The target is 3-keto-L-gulonate-6-phosphate decarboxylase UlaD from Escherichia coli: MSLPMLQVALDNQTMDSAYETTRLIAEEVDIIEVGTILCVGEGVRAVRDLKALYPHKIVLADAKIADAGKILSRMCFEANADWVTVICCADINTAKGALDVAKEFNGDVQIELTGYWTWEQAQQWRDAGIQQVVYHRSRDAQAAGVAWGEADITAIKRLSDMGFKVTVTGGLALEDLPLFKGIPIHVFIAGRSIRDAASPVEAARQFKRSIAELWG

The starting binder is a 123-residue nanobody: EVQLVESGGGLVQPGRSLTLSCAASGFSGDPLAVGWYRQAPGKQRELVAAILRRKILYADSVKGRFTISRDNAKNSIYLQMNSLRPEDTALYYCAIVLEPLTSSGGFRFYTYWGQGTQVTVSS

The predicted pose of the binder on its target:
């Protein structure tokens, strides 16, 4: 079982703000995510500039593509993104179009499981050749302080058993990681737990150490 | 053919200085970005310093000690390394980022790497 990777989400509005985070912690993570807010605030220029600075890292464009899959994914991949996101509510042909473009660039597509989706859709994604999904803990559960539960673990295991590489996110804290032990998690996304910590560098290192201890 | 050749590495005592140089050739126009990266044994490659268009960015661990500069006339990129510490020991790589010459929508960039020059800081 390979080690889960660590991803940091850059949910900044400007490049200068994003650079303050990457200057501190880029070498401590495997994946630099250009968050949706940064994509809106700076355009695909954010993807281009971050990949130009960190060509040795995976750069993900969290564009949340909902429609115009070929056009929007091409904009991201031509800016040298490694991965892009398609939102789960998108038509299957939007996801297929984005995936076709991704293959031209040796990149990949993640389906972001935000909002309503069905297991029938998940099978359609697998049949289309989609390899990655992003599992979110419910925002209502997060706001209510509801911990990761058995239903989340069961869903993540089922997605993994279908052949997906599963990314886990949604208010993820260091103490949550043991809940996923034994599951071949592809990526953990930590946002505020790292960016807002007293020492973002040490927070990222603690995540990496815990991952190595649990899956190593 | 794009070629990057680093020089100036070596063995030095803590607190000393070194200047790394990178001679770049085989391209036309100004690079989008130039940078120095390093890889210590058992670690992943990391950014040390870069010039991206007009912005200069330093890794936090070297800010105030290292200075990146470039000489466009010579196509050379430099890293002045002052107050060297044992943790600066690494293989140092030069990199440049080139844009295609024309845009018709759908441009990419390409990153080119040198082979590296070793810097070792020890007593």
């Amino acid at each position: 079982m390979s080690l889960p990777m660590l991803q940091v989400a850059l949910d900044n509005q400007t490049m200068d703000s994003a650079y303050e985070t990457t200057r501190l912690i880029a070498e401590e993570v495997d994946i630099i995510e250009v968050g949706t807010i940064l994509c809106v605030g700076e355009g695909v220029r954010a993807v281009r500039d971050l990949k130009a600075l960190y060509p040795h890292k995976i750069v993900l464009a969290d564009a949340k593509i909902a429609d115009a899959g070929k056009i929007l994914s091409r904009m991201c991949f031509e800016a040298n993104a490694d991965w892009v996101t398609v939102i789960c509510c998108a038509d299957i042909n939007t996801a297929k179009g984005a995936l076709d473009v991704a293959k031209e660039f040796n990149g990949d597509v993640q389906i972001e499981l935000t909002g309503y989706w069905t297991w029938e859709q998940a099978q359609q994604w697998r049949d289309a050749g989609i390899q990655q999904v992003v599992y979110h803990r419910s925002r209502d559960a997060q706001a209510a302080g509801v911990a990761w539960g058995e239903a989340d673990i069961t869903a993540i295991k089922r997605l993994s058993d279908m052949g997906f590489k599963v990314t886990v996110t949604g208010g993820l804290a260091l103490e949550d990681l043991p809940l996923f032990k034994g599951i071949p998690i592809h990526v953990f996304i930590a946002g505020r737990s790292i960016r807002d910590a007293a020492s973002p560098v040490e927070a990222a290192r603690q995540f990496k150490r815990s991952i190595a201890e649990l899956w190593g | 053919e794009v070629q990057l050749v680093e020089s100036g590495g070596g063995l030095v005592q803590p607190g000393r200085s070194l200047t790394l140089s990178c001679a770049a050739s085989g391209f036309s126009g100004d690079p989008l970005a130039v940078g120095w990266y390093r890889q210590a044994p058992g670690k992943q490659r990391e950014l040390v310093a870069a010039i991206l268009r007009r912005k200069i960015l330093y890794a936090d661990s070297v800010k105030g000690r290292f200075t990146i500069s470039r000489d466009n006339a010579k196509n050379s990129i430099y890293l002045q390394m002052n107050s060297l510490r044992p943790e600066d020991t690494a293989l140092y790589y030069c990199a440049i980022v080139l844009e295609p010459l024309t845009s018709s929508g759908g441009f990419r960039f390409y990153t080119y790497w040198g082979q590296g020059t070793q810097v070792t800081v020890s007593s």

The site is largely helical. Target Tyr19, Ala52 and Leu53, with the Tyr54–His56 loop, offer packing surfaces among charged residues such as Arg23, Arg48 and Asp49, while Glu78, Asn80 and Phe105 form a further patch. The nanobody engages through CDR2, CDR3 and its framework. Numbering is sequential along each chain, not by antibody convention. All structures and binding outcomes here are computed predictions, not measurements. Each step modifies the incumbent, the best design so far.

## Step 1: positions 108 and 109

The binder bearing p.Arg108Met + p.Phe109Asp is predicted to stick far worse than the starting design, which stays. Binder Arg108 originally lies against target Glu78 and Phe105 and hydrogen-bonds to the Phe77 backbone, while binder Phe109 nestles among target Arg48, Lys51, Ala52 and Asn80. The variant has no reliable pose. Losing both a hydrogen-bond donor and a packed ring plausibly unseats CDR3.

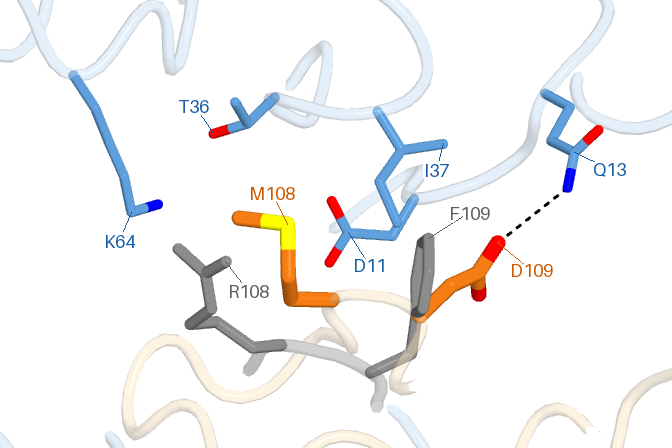
The p.Arg108Met + p.Phe109Asp substitutions, with the old binder overlaid on the new pose, old side chains gray, new ones orange, and target Asp11, Gln13, Thr36, Ile37 and Lys64 blue. Only one of the repeated predictions is pictured each time, with dashes for its possible hydrogen bonds; the discussion ignores those that don't recur across predictions.

## Step 2: positions 102 and 107

Introducing p.Thr102Ile + p.Phe107Tyr leaves predicted affinity about the same, and neither is kept. Binder residue 102 has no steady contact either way. Binder Tyr107 turns a glancing touch into packing against target Val44, Arg48 and Ala79, with a backbone hydrogen bond to Glu78. Salt bridges to target Arg48 and Asp49 disappear, perhaps cancelling that gain.

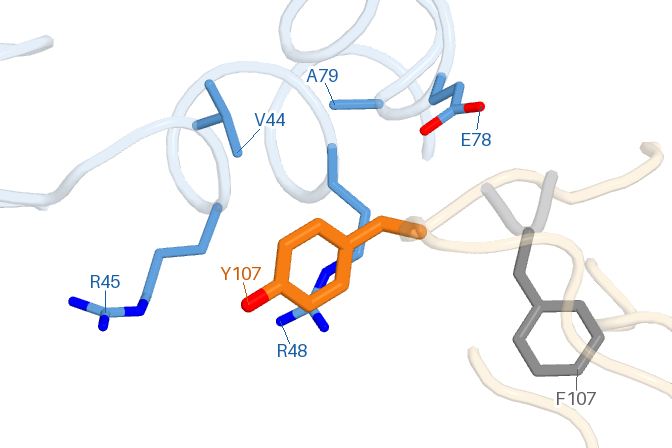
The p.Phe107Tyr substitution with target Val44, Arg48, Glu78 and Ala79, the old binder overlaid on the new pose.

## Step 3: positions 52 and 106

If you make p.Leu52Asn + p.Gly106Asn, predicted binding goes down, so the incumbent stands. Binder Leu52 rests on target Asp49 and Leu53, whereas asparagine instead hydrogen-bonds to target Tyr19. Binder Asn106 settles against target Glu78, and binder Arg54 gains salt bridges, but these additions apparently cannot repay the lost packing.

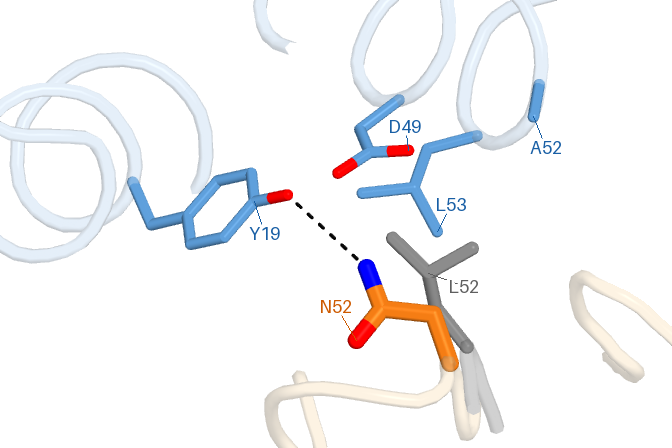
The p.Leu52Asn substitution with target Tyr19, Asp49, Ala52 and Leu53.

## Step 4: positions 55 and 109

With p.Lys55Phe + p.Phe109Tyr, modelled binding improves, and both carry forward. Binder residue 55 surrenders its salt bridge to target Asp16 but stays against Tyr19, whose ring may prefer a nonpolar neighbour. Binder Tyr109 still meets target Arg48 and Asn80, though no longer Lys51 or Ala52. The contacts do not clearly explain the gain or assign it to either substitution.

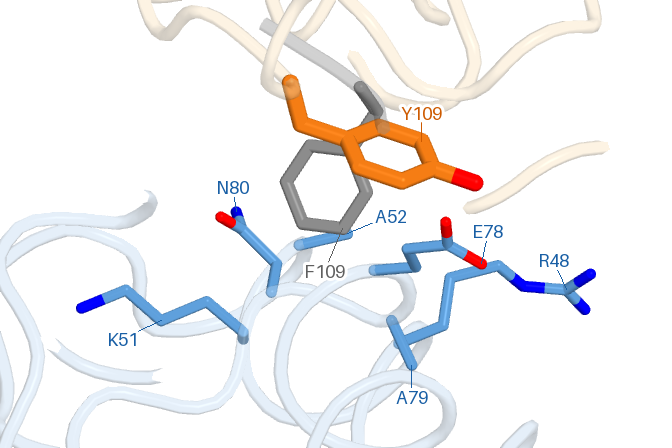
The p.Phe109Tyr substitution with target Arg48, Lys51, Ala52 and Asn80.

## Step 5: positions 54, 55 and 103

The binder bearing p.Arg54Ser + p.Phe55Leu + p.Ser103Pro is expected to stick about as well as the incumbent, which remains. Binder positions 54 and 103 make no lasting contact before or after. Binder Leu55 meets target Tyr19 as phenylalanine does, suggesting that this contact needs no aromatic ring.

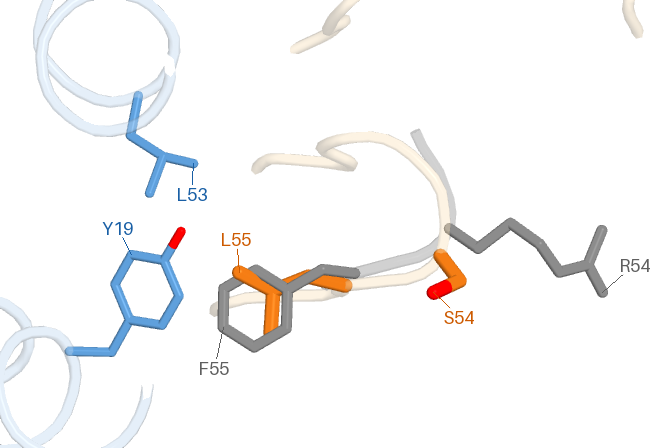
The p.Phe55Leu + p.Arg54Ser substitutions with target Tyr19 and Leu53.

## Step 6: positions 29 and 55

Introducing p.Gly29Ser + p.Phe55Leu keeps computed affinity roughly level, and the incumbent stays. Binder position 29 has no stable target partner in either form. Leucine again preserves packing on target Tyr19, supporting some tolerance among hydrophobic side chains at binder position 55.

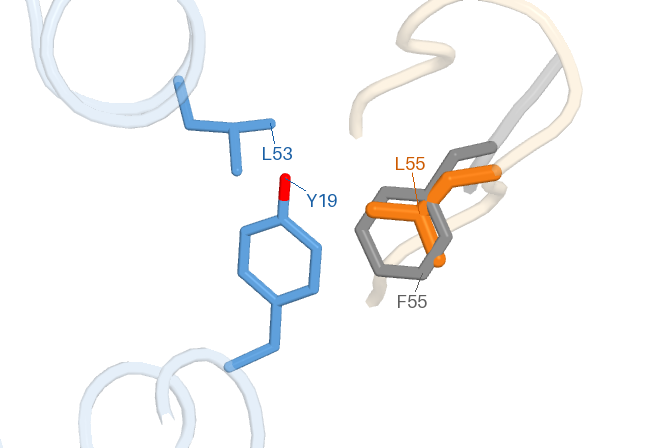
The p.Phe55Leu substitution with target Tyr19 and Leu53.

## Step 7: positions 33, 55 and 57

If you make p.Ala33Ile + p.Phe55Leu + p.Leu57Phe, predicted binding drops, and the set is discarded. Binder Ile33 adds target Leu53 to the existing Ala52 contact. Binder Phe57 presses against target Tyr19, Arg23 and Leu53, where leucine only brushes the surface. However, binder Leu32 loses target Arg48 and binder Leu52 loses target Asp49, so the added bulk may disturb neighbouring packing.

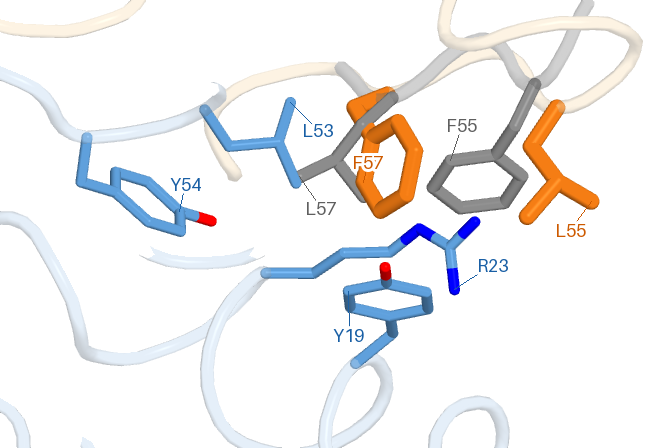
The p.Leu57Phe + p.Phe55Leu substitutions with target Tyr19, Arg23, Leu53 and Tyr54.

## Step 8: positions 57 and 108

With p.Leu57Val + p.Arg108Leu, modelled binding deteriorates sharply, and neither is retained. Binder Val57 contacts target Leu53. Binder Leu108 lies against target Glu78 and Phe105, but its side chain cannot reproduce arginine's hydrogen bond to the Phe105 backbone. Packing alone may be insufficient here, although the valine could share the blame.

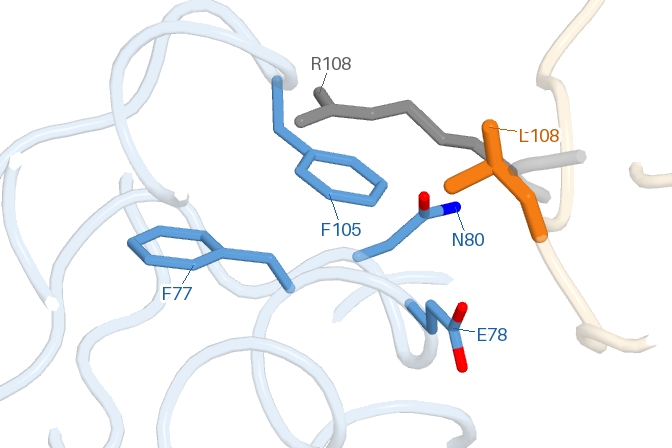
The p.Arg108Leu substitution with target Phe77, Glu78, Asn80 and Phe105, the old binder overlaid on the new pose.

## Step 9: positions 108 and 111

The binder bearing p.Arg108Asn + p.Thr111Tyr is predicted to stick worse than the incumbent and is dropped. Binder Tyr111 keeps target Pro55, adds packing against Lys51 and Ala52, and hydrogen-bonds to Asn80 and the Lys51 backbone. The shorter binder Asn108 merely grazes target Phe105. Losing arginine's reach and charge may outweigh tyrosine's additions.

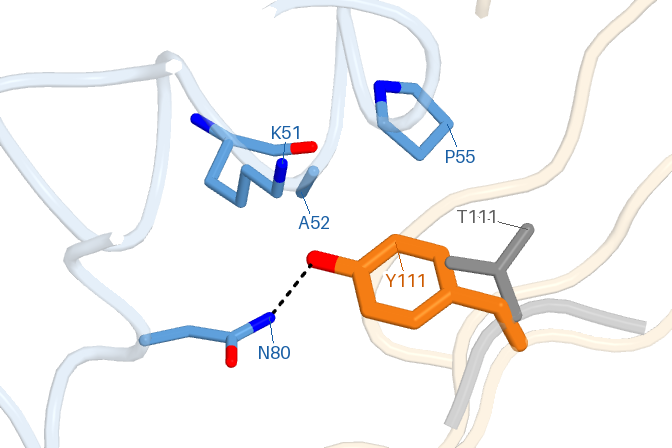
The p.Thr111Tyr substitution with target Lys51, Ala52, Pro55 and Asn80.

## Step 10: positions 52 and 108

Introducing p.Leu52His + p.Arg108His greatly lowers predicted affinity, leaving the incumbent in place. No dependable pose emerges. Histidine is more polar than leucine and shorter than arginine, so the pair may compromise both the CDR2 packing on target Asp49 and Leu53 and the CDR3 hold on target Phe105.

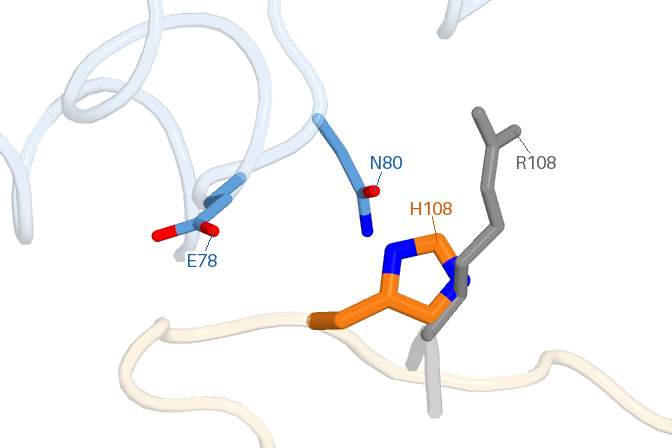
The p.Arg108His substitution with target Glu78 and Asn80, the old binder overlaid on the new pose.

## Step 11: positions 52, 105 and 108

If you make p.Leu52Lys + p.Gly105Phe + p.Arg108Met, computed binding falls steeply, and nothing is kept. The pose is too uncertain to read new contacts. Lysine brings charge where leucine meets target Leu53, phenylalanine adds bulk where glycine skims target Glu78, and methionine lacks arginine's side-chain donors. Any of these could contribute.

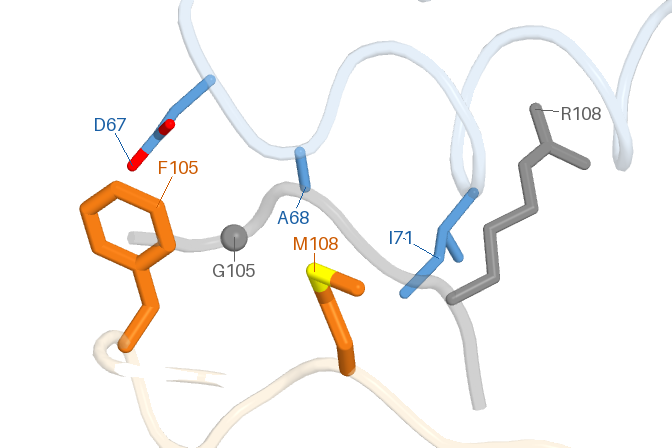
The p.Arg108Met + p.Gly105Phe substitutions with target Asp67, Ala68 and Ile71, the old binder overlaid on the new pose.

## Step 12: positions 33 and 108

With p.Ala33Met + p.Arg108Tyr, predicted binding weakens, and the incumbent holds. Binder Met33 retains target Ala52. Binder Tyr108 gives up the packing and hydrogen bond at target Phe105 and only brushes Glu78 and Asn80. CDR2 also loses contacts with target Tyr19 and Leu53, suggesting a disturbance beyond the substituted positions.

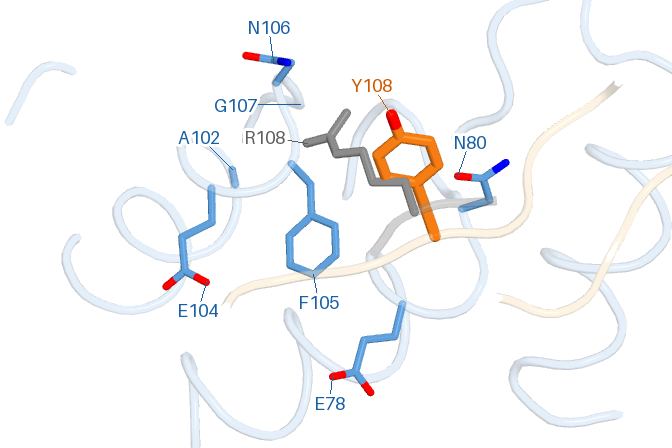
The p.Arg108Tyr substitution with target Glu78, Asn80, Glu104 and Phe105.

## Step 13: positions 107 and 110

The binder bearing p.Phe107Ser + p.Tyr110Arg is predicted to stick better and becomes the incumbent. Neither original ring holds a steady target contact. Binder Ser107 lightly touches target Glu78 and Phe105, and binder Arg110 has no lasting partner, so direct contacts do not explain the improvement. A change in CDR3's preferred shape is one possibility.

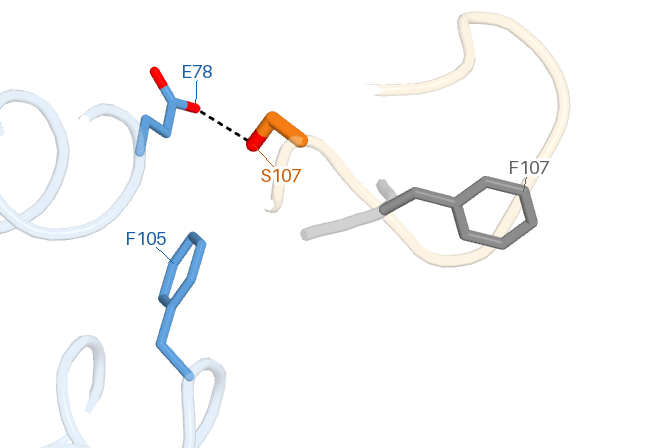
The p.Phe107Ser substitution with target Glu78 and Phe105.

## Step 14: positions 33, 57 and 103

Introducing p.Ala33Leu + p.Leu57Met + p.Ser103Pro slightly raises predicted affinity, and all three carry forward. Binder Leu33 extends from target Ala52 onto Leu53, while binder Met57 adds target Tyr19 to the Arg23 and Leu53 contacts. Binder position 103 still has no steady contact. Ile33 and Phe57 in the step 7 binder reach the same partners, so more adaptable side chains may fit better, although the surrounding sequence also differs.

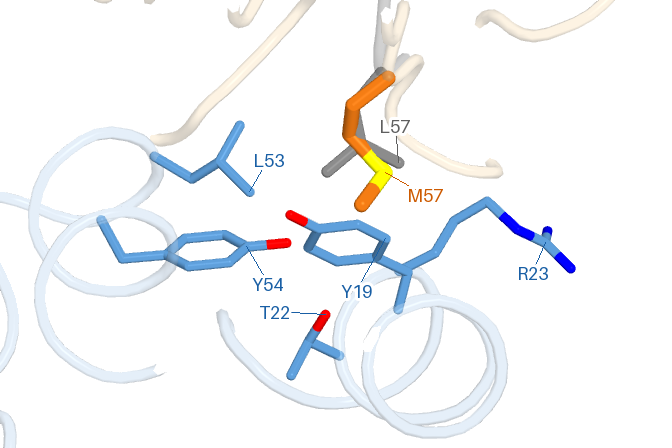
The p.Leu57Met substitution with target Tyr19, Arg23 and Leu53.

## Step 15: positions 55, 57 and 107

If you make p.Phe55Leu + p.Met57Leu + p.Ser107Tyr, modelled binding slips slightly, and the incumbent stays. Binder Leu55 keeps target Tyr19, but binder Leu57 loses target Arg23. Binder Ser107 hydrogen-bonds to target Asn80 in the incumbent, and tyrosine trades this for packing on target Asn80 and Phe105 and a bond to the latter's backbone. These mixed changes identify no single cause.

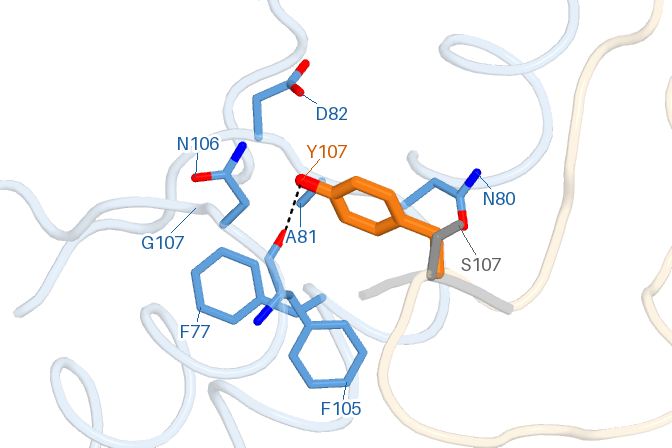
The p.Ser107Tyr substitution with target Phe77, Asn80, Asp82 and Phe105.

## The resulting design

The best design overall comes from step 14: EVQLVESGGGLVQPGRSLTLSCAASGFSGDPLLVGWYRQAPGKQRELVAAILRRFIMYADSVKGRFTISRDNAKNSIYLQMNSLRPEDTALYYCAIVLEPLTPSGGSRYRTYWGQGTQVTVSS

It carries p.Ala33Leu + p.Lys55Phe + p.Leu57Met + p.Ser103Pro + p.Phe107Ser + p.Phe109Tyr + p.Tyr110Arg. It is predicted to bind far better than the start, with a confidently modelled interface.

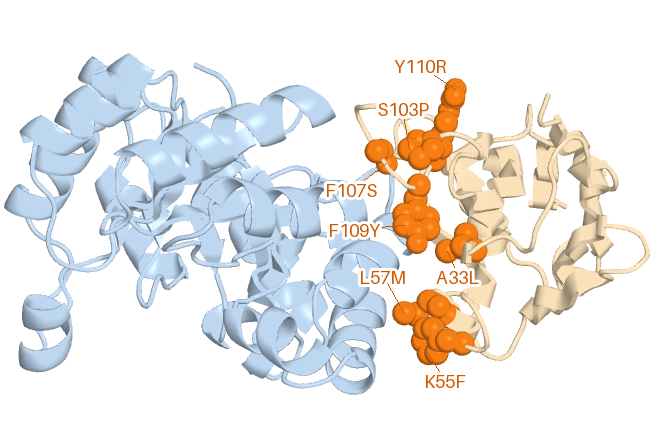
The whole final complex, with the target pale blue, the binder pale orange and side chains that differ from the start as orange spheres.

## What this target wants

The predictions favor hydrophobic coverage of target Tyr19, Ala52 and Leu53, supplied by binder Leu33, Leu52, Met57 and Phe55, with leucine also tolerated at 55. Binder Tyr37, Arg45, Leu47, Thr111 and Trp113 hold the target's Tyr54–His56 loop, though only position 111 among these is ever varied.

In CDR3, they favor the long, charged Arg108 beside target Glu78 and Phe105, an aromatic residue at 109 against target Arg48, and a small polar Ser107 near target Asn80, introduced together with binder Arg110.

They argue against polar or charged replacements for binder Leu52 and against removing binder Arg108. Every such variant has weaker predicted binding, although each also carries another substitution. Nor do they reward bulk just for adding contacts: new rings at binder positions 57, 107 and 111 touch more of the target, yet none of those designs improves predicted binding.